The target is RelE, the mRNA-degrading endonuclease of the RelBE toxin-antitoxin system. The site spans its N-terminal loop and strand, nearby helices, and a loop and strand later in the chain.

Target sequence: MSDAFELGTAPPARRAISERLPPDIAAAAVEFITGPLLANPHRVGKALTEELTGVYSARLATNWRILYEIDEINRVVIVLDIRHRSSAYRSR

Starting antibody Fv: VH: QVQLVQSGAEVKKPGASVKVSCKASGYTSKNAHIHWVRQAPGQGLEWMGYIALGSGDTKYNEKFKGKATMTSDTSASTAYMELSSLRSDDTAVYYCARPSLGTRAFAYWGQGTTVTVSS VL: DIVMTQSPSTLSASVGDRVTITCKASQSIYNYLAWYQQKPGKAPKLLISDASTLESGVPSRFSGSGSGTEFTLTISSLQPDDFATYFCQQYYTPRRTFGQGTKLEIK

Modelled complex:
Amino acid sequence: MSDAFELGTAPPARRAISERLPPDIAAAAVEFITGPLLANPHRVGKALTEELTGVYSARLATNWRILYEIDEINRVVIVLDIRHRSSAYRSR
Amino acid sequence: QVQLVQSGAEVKKPGASVKVSCKASGYTSKNAHIHWVRQAPGQGLEWMGYIALGSGDTKYNEKFKGKATMTSDTSASTAYMELSSLRSDDTAVYYCARPSLGTRAFAYWGQGTTVTVSS
Amino acid sequence: DIVMTQSPSTLSASVGDRVTITCKASQSIYNYLAWYQQKPGKAPKLLISDASTLESGVPSRFSGSGSGTEFTLTISSLQPDDFATYFCQQYYTPRRTFGQGTKLEIK
């Protein structure tokens, strides 16, 4: 039996869900980040490189990307932001 | 709105077992994590573990391994906790609780289930 | 385990008083700290998450502060409804631990 991952969210991700995303996309995001993402965070997305090393990206519908980190020690998947694909991979 | 409704109070003799239920209702993910928290009479709160409703994956506080068994019925949105080989020091209120989307703190709590173990 | 130590264990105060309850962690938990209120026979109620974020529906006289290892819960003007037991809790690690509680009593 493996330990389950818990969900964490950063402020940009919470603002995206509550304010920025279209309602149907926000609902889909909540279902994804509370379900498939936690079940298999290493498989449902891909690890990014360069300035975004340590960040993963998963597809949400055609036009959206969920950016997240995996805290293996504390067993938490931390959703950092949900971005439109056209701007998804800009570093900070 | 999210509600957690637990099964009713239980009185048991030493050596018996008990199974407590926690039904989640309202808007919630079918993959919600349900945590269990114990409070012995006049005492503080003690985390026992959690179960993910969708997958059935668990994490236990080491202290309660062998004592507690957590299971779920995803179609009924219900988590269960069975306590085996009951002793008098298992007498407590057992709560289920869960995080919200915005915090891993316990935003939602069941009403509690009192388990009394007496001879 | 991360040990959470509250002080004081019991606090006597009057309506209108400003009260402060302290919680110390045995190691840094960053801001992953919650405060709960519990009345006799009732489940705990979440007041503060992430050390300082006031939960929806909680009166603004409640506030939280701190980070790292030291945290405080403040009630700026105590009301009759505030007499209860208060618990801090860390959720930095999967294994949650609670403070032992502070009972706030009417003087």

Numbering runs sequentially along each chain. All structures and binding outcomes here are computed rather than measured. Each step is compared with the baseline, the best design so far.

## Step 1: Heavy-chain 57 and 104

What do heavy-chain D57R and R104Q do together? The variant is predicted to bind far worse, and no reliable pose shows its contacts. In the baseline, Asp57 rests against target Ala4, and Arg104 against target Glu6, Leu7 and Val76. Losing a long, positive side chain beside Glu6 may be the cost, though neither substitution is isolated.

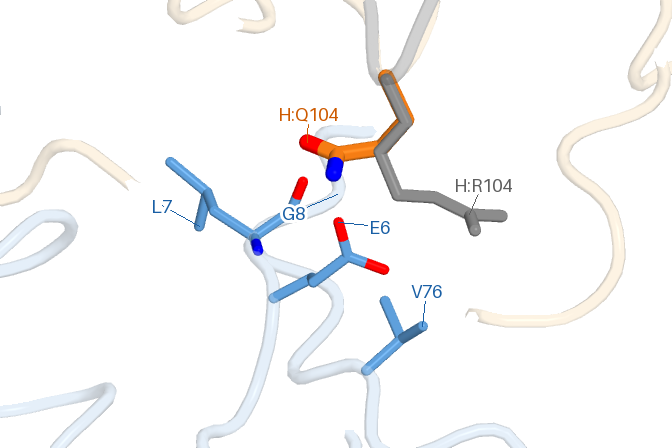
Heavy-chain R104Q is laid onto the baseline pose, with the old side chain gray, the new one orange, and target Glu6, Leu7 and Val76 blue. The close-ups each come from a single predicted structure, whose polar contacts are dashed; the text follows the consensus of the predictions, so the two can differ.

## Step 2: Heavy-chain 102 and light-chain 92

How does heavy-chain G102Y fare with light-chain Y92T? The pair underperforms in silico. Gly102 only grazes target Thr9 and Arg14, as Tyr92 does target Asn74. One position gains a ring and the other loses one, but the new pose is too uncertain to show which matters.

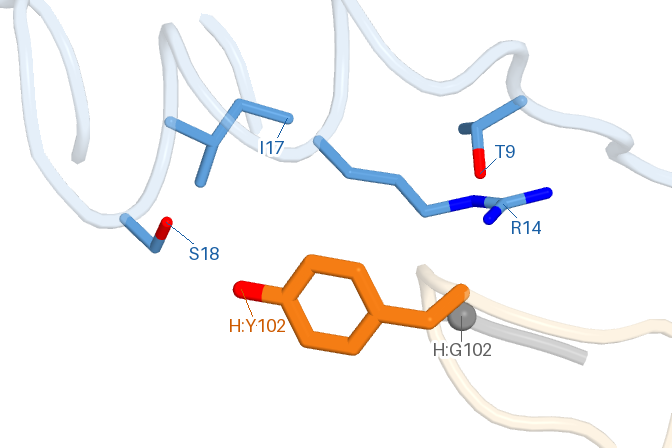
Heavy-chain G102Y is shown with target Thr9, Arg14 and Ile17.

## Step 3: Heavy-chain 29 and 104, light-chain 94

What follows from heavy-chain S29G and R104K plus light-chain P94V? The modelled interaction gets much weaker, with no dependable pose. Ser29 has no stable contact to lose, whereas Pro94 lies against target Asn74. Lysine keeps Arg104's charge but lacks its flat guanidinium group, which may matter for packing, although the other substitutions could also be responsible.

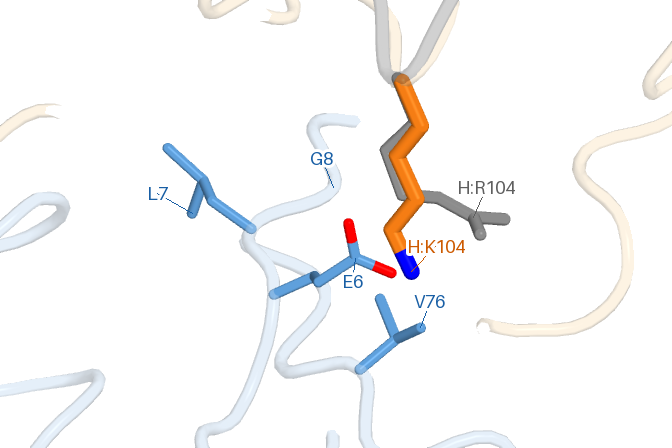
Heavy-chain R104K is laid onto the baseline pose beside target Glu6, Leu7 and Val76.

## Step 4: Heavy-chain 30 and 31, light-chain 94

What about heavy-chain K30L and N31Y with light-chain P94R? This design is predicted to bind far worse and cannot be placed confidently. Lys30 makes no lasting contact, but Asn31 sits against target Thr34 and Gly35. Larger side chains there or in place of Pro94 may crowd the interface.

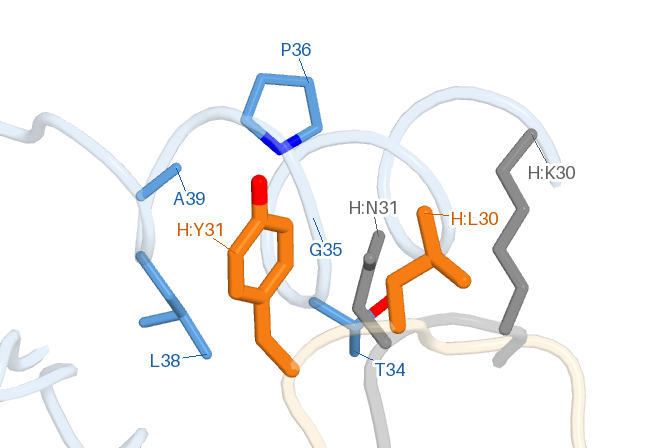
Heavy-chain N31Y and K30L appear with target Thr34, Gly35 and Leu38.

## Step 5: Heavy-chain 31, 33 and 102

How do heavy-chain N31K, H33R and G102H perform? They underperform badly in silico, leaving the pose unresolved. Baseline His33 hydrogen-bonds to the backbone of target Phe5 and packs against Glu6. Arginine may not reproduce that geometry, but its effect cannot be separated from the other two.

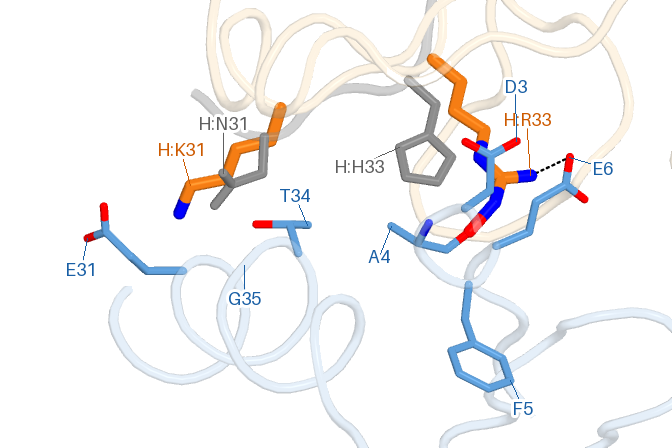
Heavy-chain H33R and N31K appear with target Phe5, Glu6 and Thr34.

## Step 6: Phenylalanine at light-chain 92

What does light-chain Y92F do alone? The modelled interaction gets weaker, and the pose becomes uncertain. Only a hydroxyl is removed, suggesting that this polar group is useful, although Tyr92's faint contact with target Asn74 does not explain why.

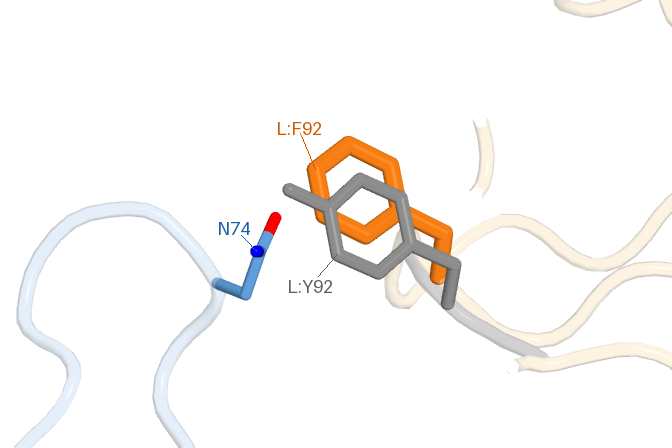
Light-chain Y92F is shown with target Asn74.

## Step 7: Threonine at light-chain 92

And light-chain Y92T alone? It is predicted to bind far worse, with no trustworthy pose. Threonine has a hydroxyl but lacks the ring that reaches toward target Asn74, so this baseline seems to favor having both. The milder loss in step 2 hints that heavy-chain G102Y was not the main problem there.

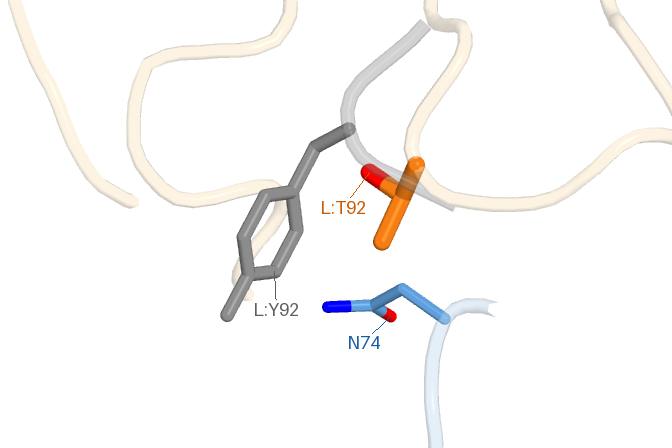
Light-chain Y92T is shown with target Asn74.

## Step 8: Heavy-chain 31

How does heavy-chain N31L fare by itself? The modelled interaction gets much weaker, and the new contacts cannot be established. Leucine is close to asparagine in size but its side chain cannot hydrogen-bond, suggesting that the surface at target Thr34 and Gly35 prefers a compact polar partner.

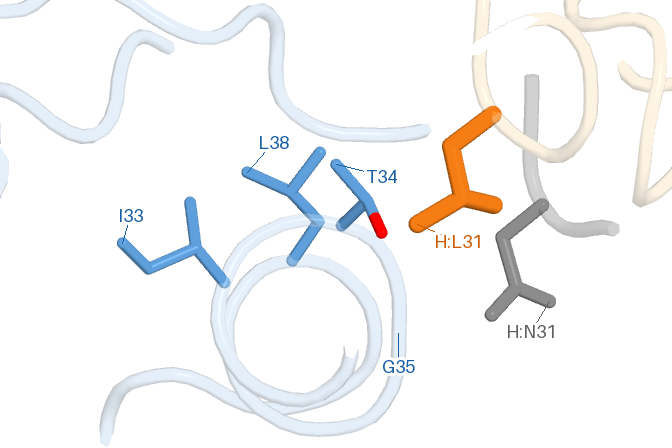
Heavy-chain N31L appears with target Thr34, Gly35 and Leu38.

## Step 9: Heavy-chain 28 and 31, light-chain 94

What if heavy-chain T28S and N31Y accompany light-chain P94R? The variant underperforms in silico, so the starting design remains the baseline. Thr28 has no consistent contact, and the new pose is unreliable. As in step 4, where the loss is larger, added bulk near target Thr34 or Asn74 is a possible cause.

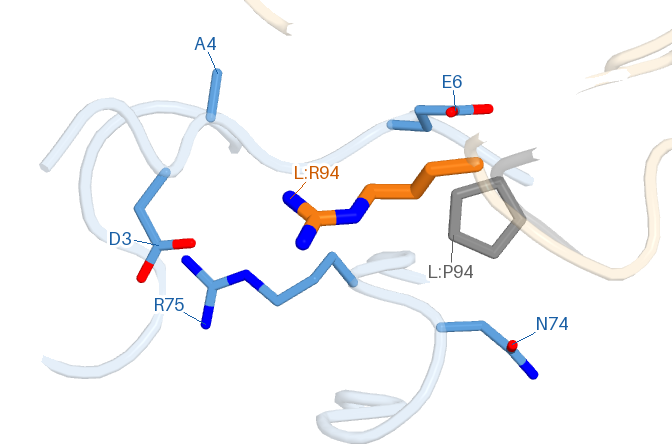
Light-chain P94R appears with target Glu6, Asn74 and Arg75.

## Step 10: Heavy-chain 29, 50 and 57

What comes of heavy-chain S29G, Y50K and D57R? The design is predicted to bind better, and all three enter the baseline. Tyr50 packed against target Ala4 and Glu6 and hydrogen-bonded to the Ala4 backbone. Lys50 instead forms a salt bridge with Glu6, as heavy-chain Arg104 now does too.

Gly29 brushes target Thr34, while Arg57 keeps the packing against target Ala4 but approaches the like charge of Arg75. Charge pairing around Glu6 plausibly outweighs that repulsion, though no single substitution can take the credit.

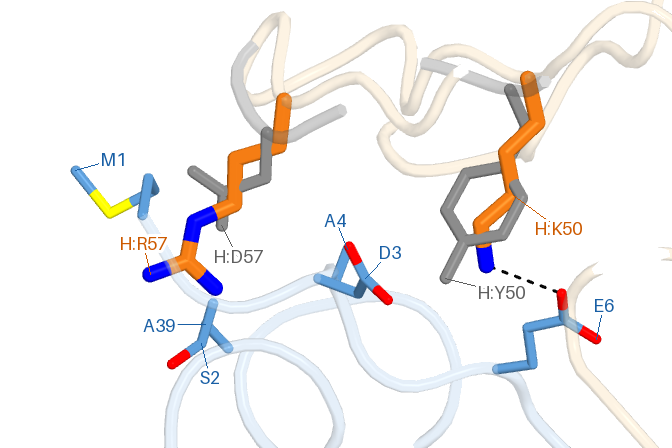
Heavy-chain D57R and Y50K appear with target Asp3, Ala4 and Glu6.

## Step 11: Heavy-chain 52

What does heavy-chain A52Y change? It outperforms the baseline in silico and is carried forward. Alanine scarcely reaches target Ala4, whereas tyrosine packs against it and hydrogen-bonds to the backbone of target Thr34. A ring tipped with a hydroxyl appears well suited to spanning this loop and helix. Meanwhile, heavy-chain Lys50 gains packing and a salt bridge with target Asp3, which loses its bridge to heavy-chain Lys59.

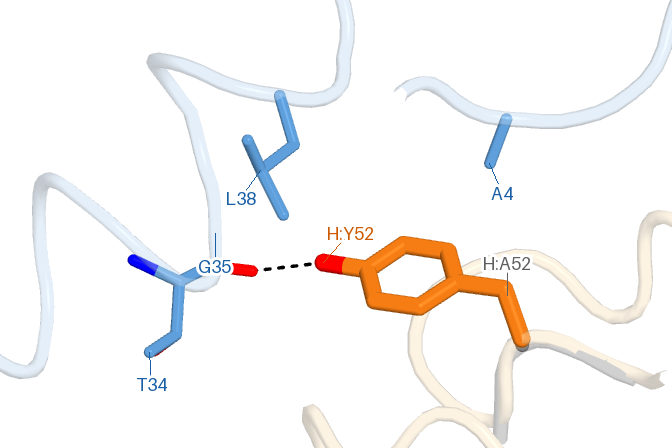
Heavy-chain A52Y is shown with target Ala4, Thr34 and Leu38.

## Step 12: Heavy-chain 29 and light-chain 94

How does heavy-chain G29S combine with light-chain P94Q? The modelled interaction gets stronger, and both are kept. Neither glycine nor the restored serine holds a stable target contact here. Where Pro94 simply rested against target Asn74, Gln94 hydrogen-bonds to the backbones of target Ala4, Asn74 and Arg75 and packs against Glu6. Its amide, both donor and acceptor, is the likelier contributor, though it is not tested alone.

Elsewhere, heavy-chain Arg57 hydrogen-bonds to the backbone of target Ser2, and light-chain Tyr92 settles against target Asn74. Target Asp3 leaves heavy-chain Lys50 and pairs with Lys59 again.

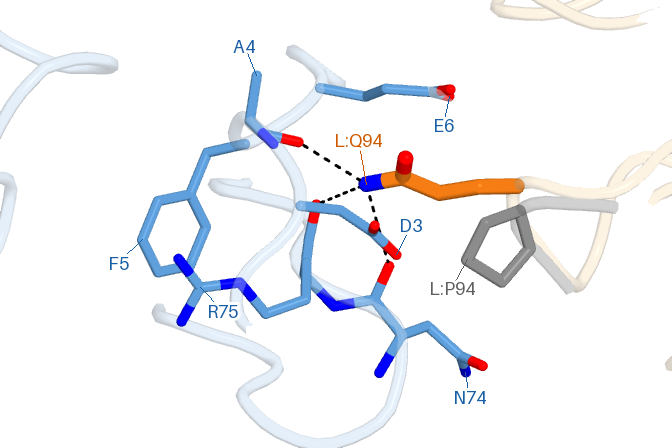
Light-chain P94Q appears with target Ala4, Glu6, Asn74 and Arg75.

## Step 13: Light-chain 94

What happens with light-chain Q94W? It is predicted to bind far worse, so Gln94 stays. Tryptophan loses glutamine's backbone hydrogen bonds and finds no steady contact of its own, probably because its bulky ring cannot fit as the amide does. Heavy-chain Arg104 gains packing against target Glu6, apparently too little to compensate.

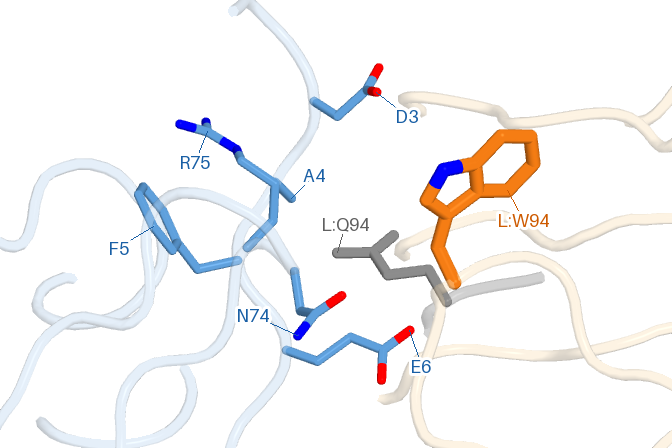
Light-chain Q94W appears with target Ala4, Glu6, Asn74 and Arg75.

## Step 14: Heavy-chain 27

How does heavy-chain Y27M compare? It performs about the same in silico, and the baseline keeps Tyr27. Both side chains lie against target Val30, suggesting that this contact needs a hydrophobic surface more than an aromatic ring.

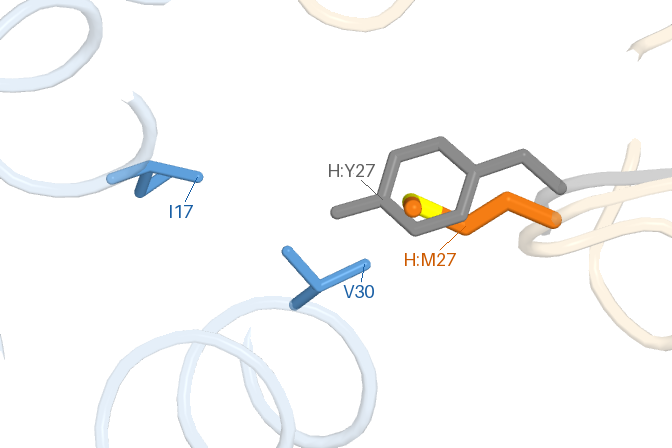
Heavy-chain Y27M is shown with target Ile17 and Val30.

## Step 15: Heavy-chain 102 and light-chain 92

What do heavy-chain G102D and light-chain Y92K bring? The modelled interaction is essentially unchanged, and neither is kept. Asp102 packs against target Arg14, which glycine only skimmed. Lys92 has less contact with target Asn74 than tyrosine did, and light-chain Gln94 loses its hydrogen bond to that residue's backbone. A gain and a loss may cancel, or both may be small.

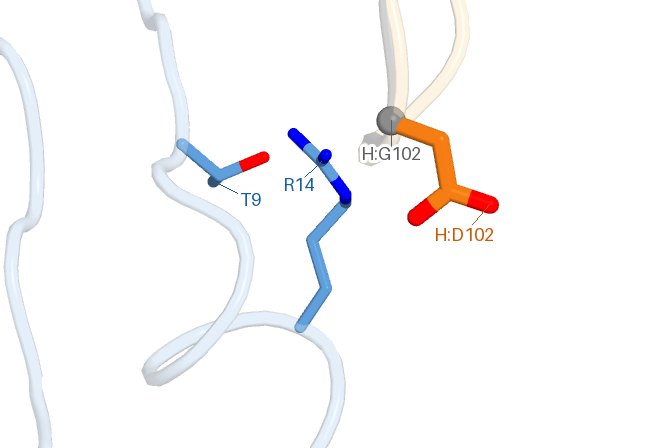
Heavy-chain G102D is shown with target Thr9 and Arg14.

## The resulting design

The best design is that of step 12, predicted to bind far better than the start, with a confidently modelled interface. It carries heavy-chain Y50K, A52Y and D57R and light-chain P94Q.

Its sequence: VH: QVQLVQSGAEVKKPGASVKVSCKASGYTSKNAHIHWVRQAPGQGLEWMGKIYLGSGRTKYNEKFKGKATMTSDTSASTAYMELSSLRSDDTAVYYCARPSLGTRAFAYWGQGTTVTVSS VL: DIVMTQSPSTLSASVGDRVTITCKASQSIYNYLAWYQQKPGKAPKLLISDASTLESGVPSRFSGSGSGTEFTLTISSLQPDDFATYFCQQYYTQRRTFGQGTKLEIK

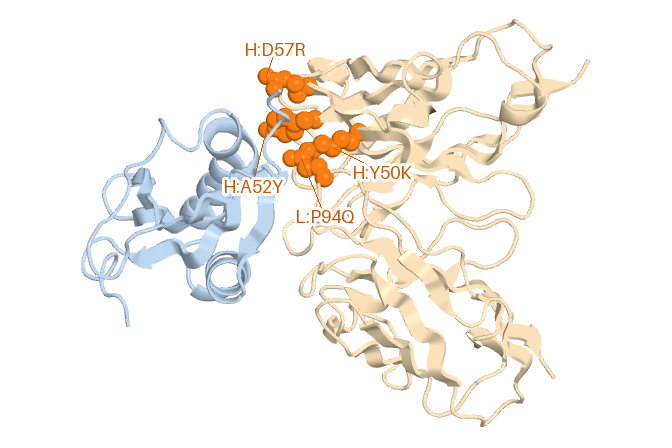
The whole final complex shows the target in pale blue and the binder in pale orange, with side chains that differ from the start as orange spheres.

## What this target wants

The predictions favor positive side chains around the target's acidic N-terminal segment: heavy-chain Lys50 and Arg104 and light-chain Arg96 at Glu6, and heavy-chain Lys59 at Asp3. They also favor side chains that hydrogen-bond to exposed target backbone, namely heavy-chain His33, Tyr52 and Arg57 and light-chain Gln94. Along the helix, compact polar heavy-chain Asn31 hydrogen-bonds to target Thr34, the Tyr52 ring lies against target Leu38, and either tyrosine or methionine at heavy-chain 27 covers target Val30.

The clearest things to avoid are leucine at heavy-chain 31, tryptophan at light-chain 94 and, at least in the starting design, phenylalanine or threonine at light-chain 92. Replacing heavy-chain His33 or Arg104 also looks unfavorable, though that evidence comes only from combined substitutions.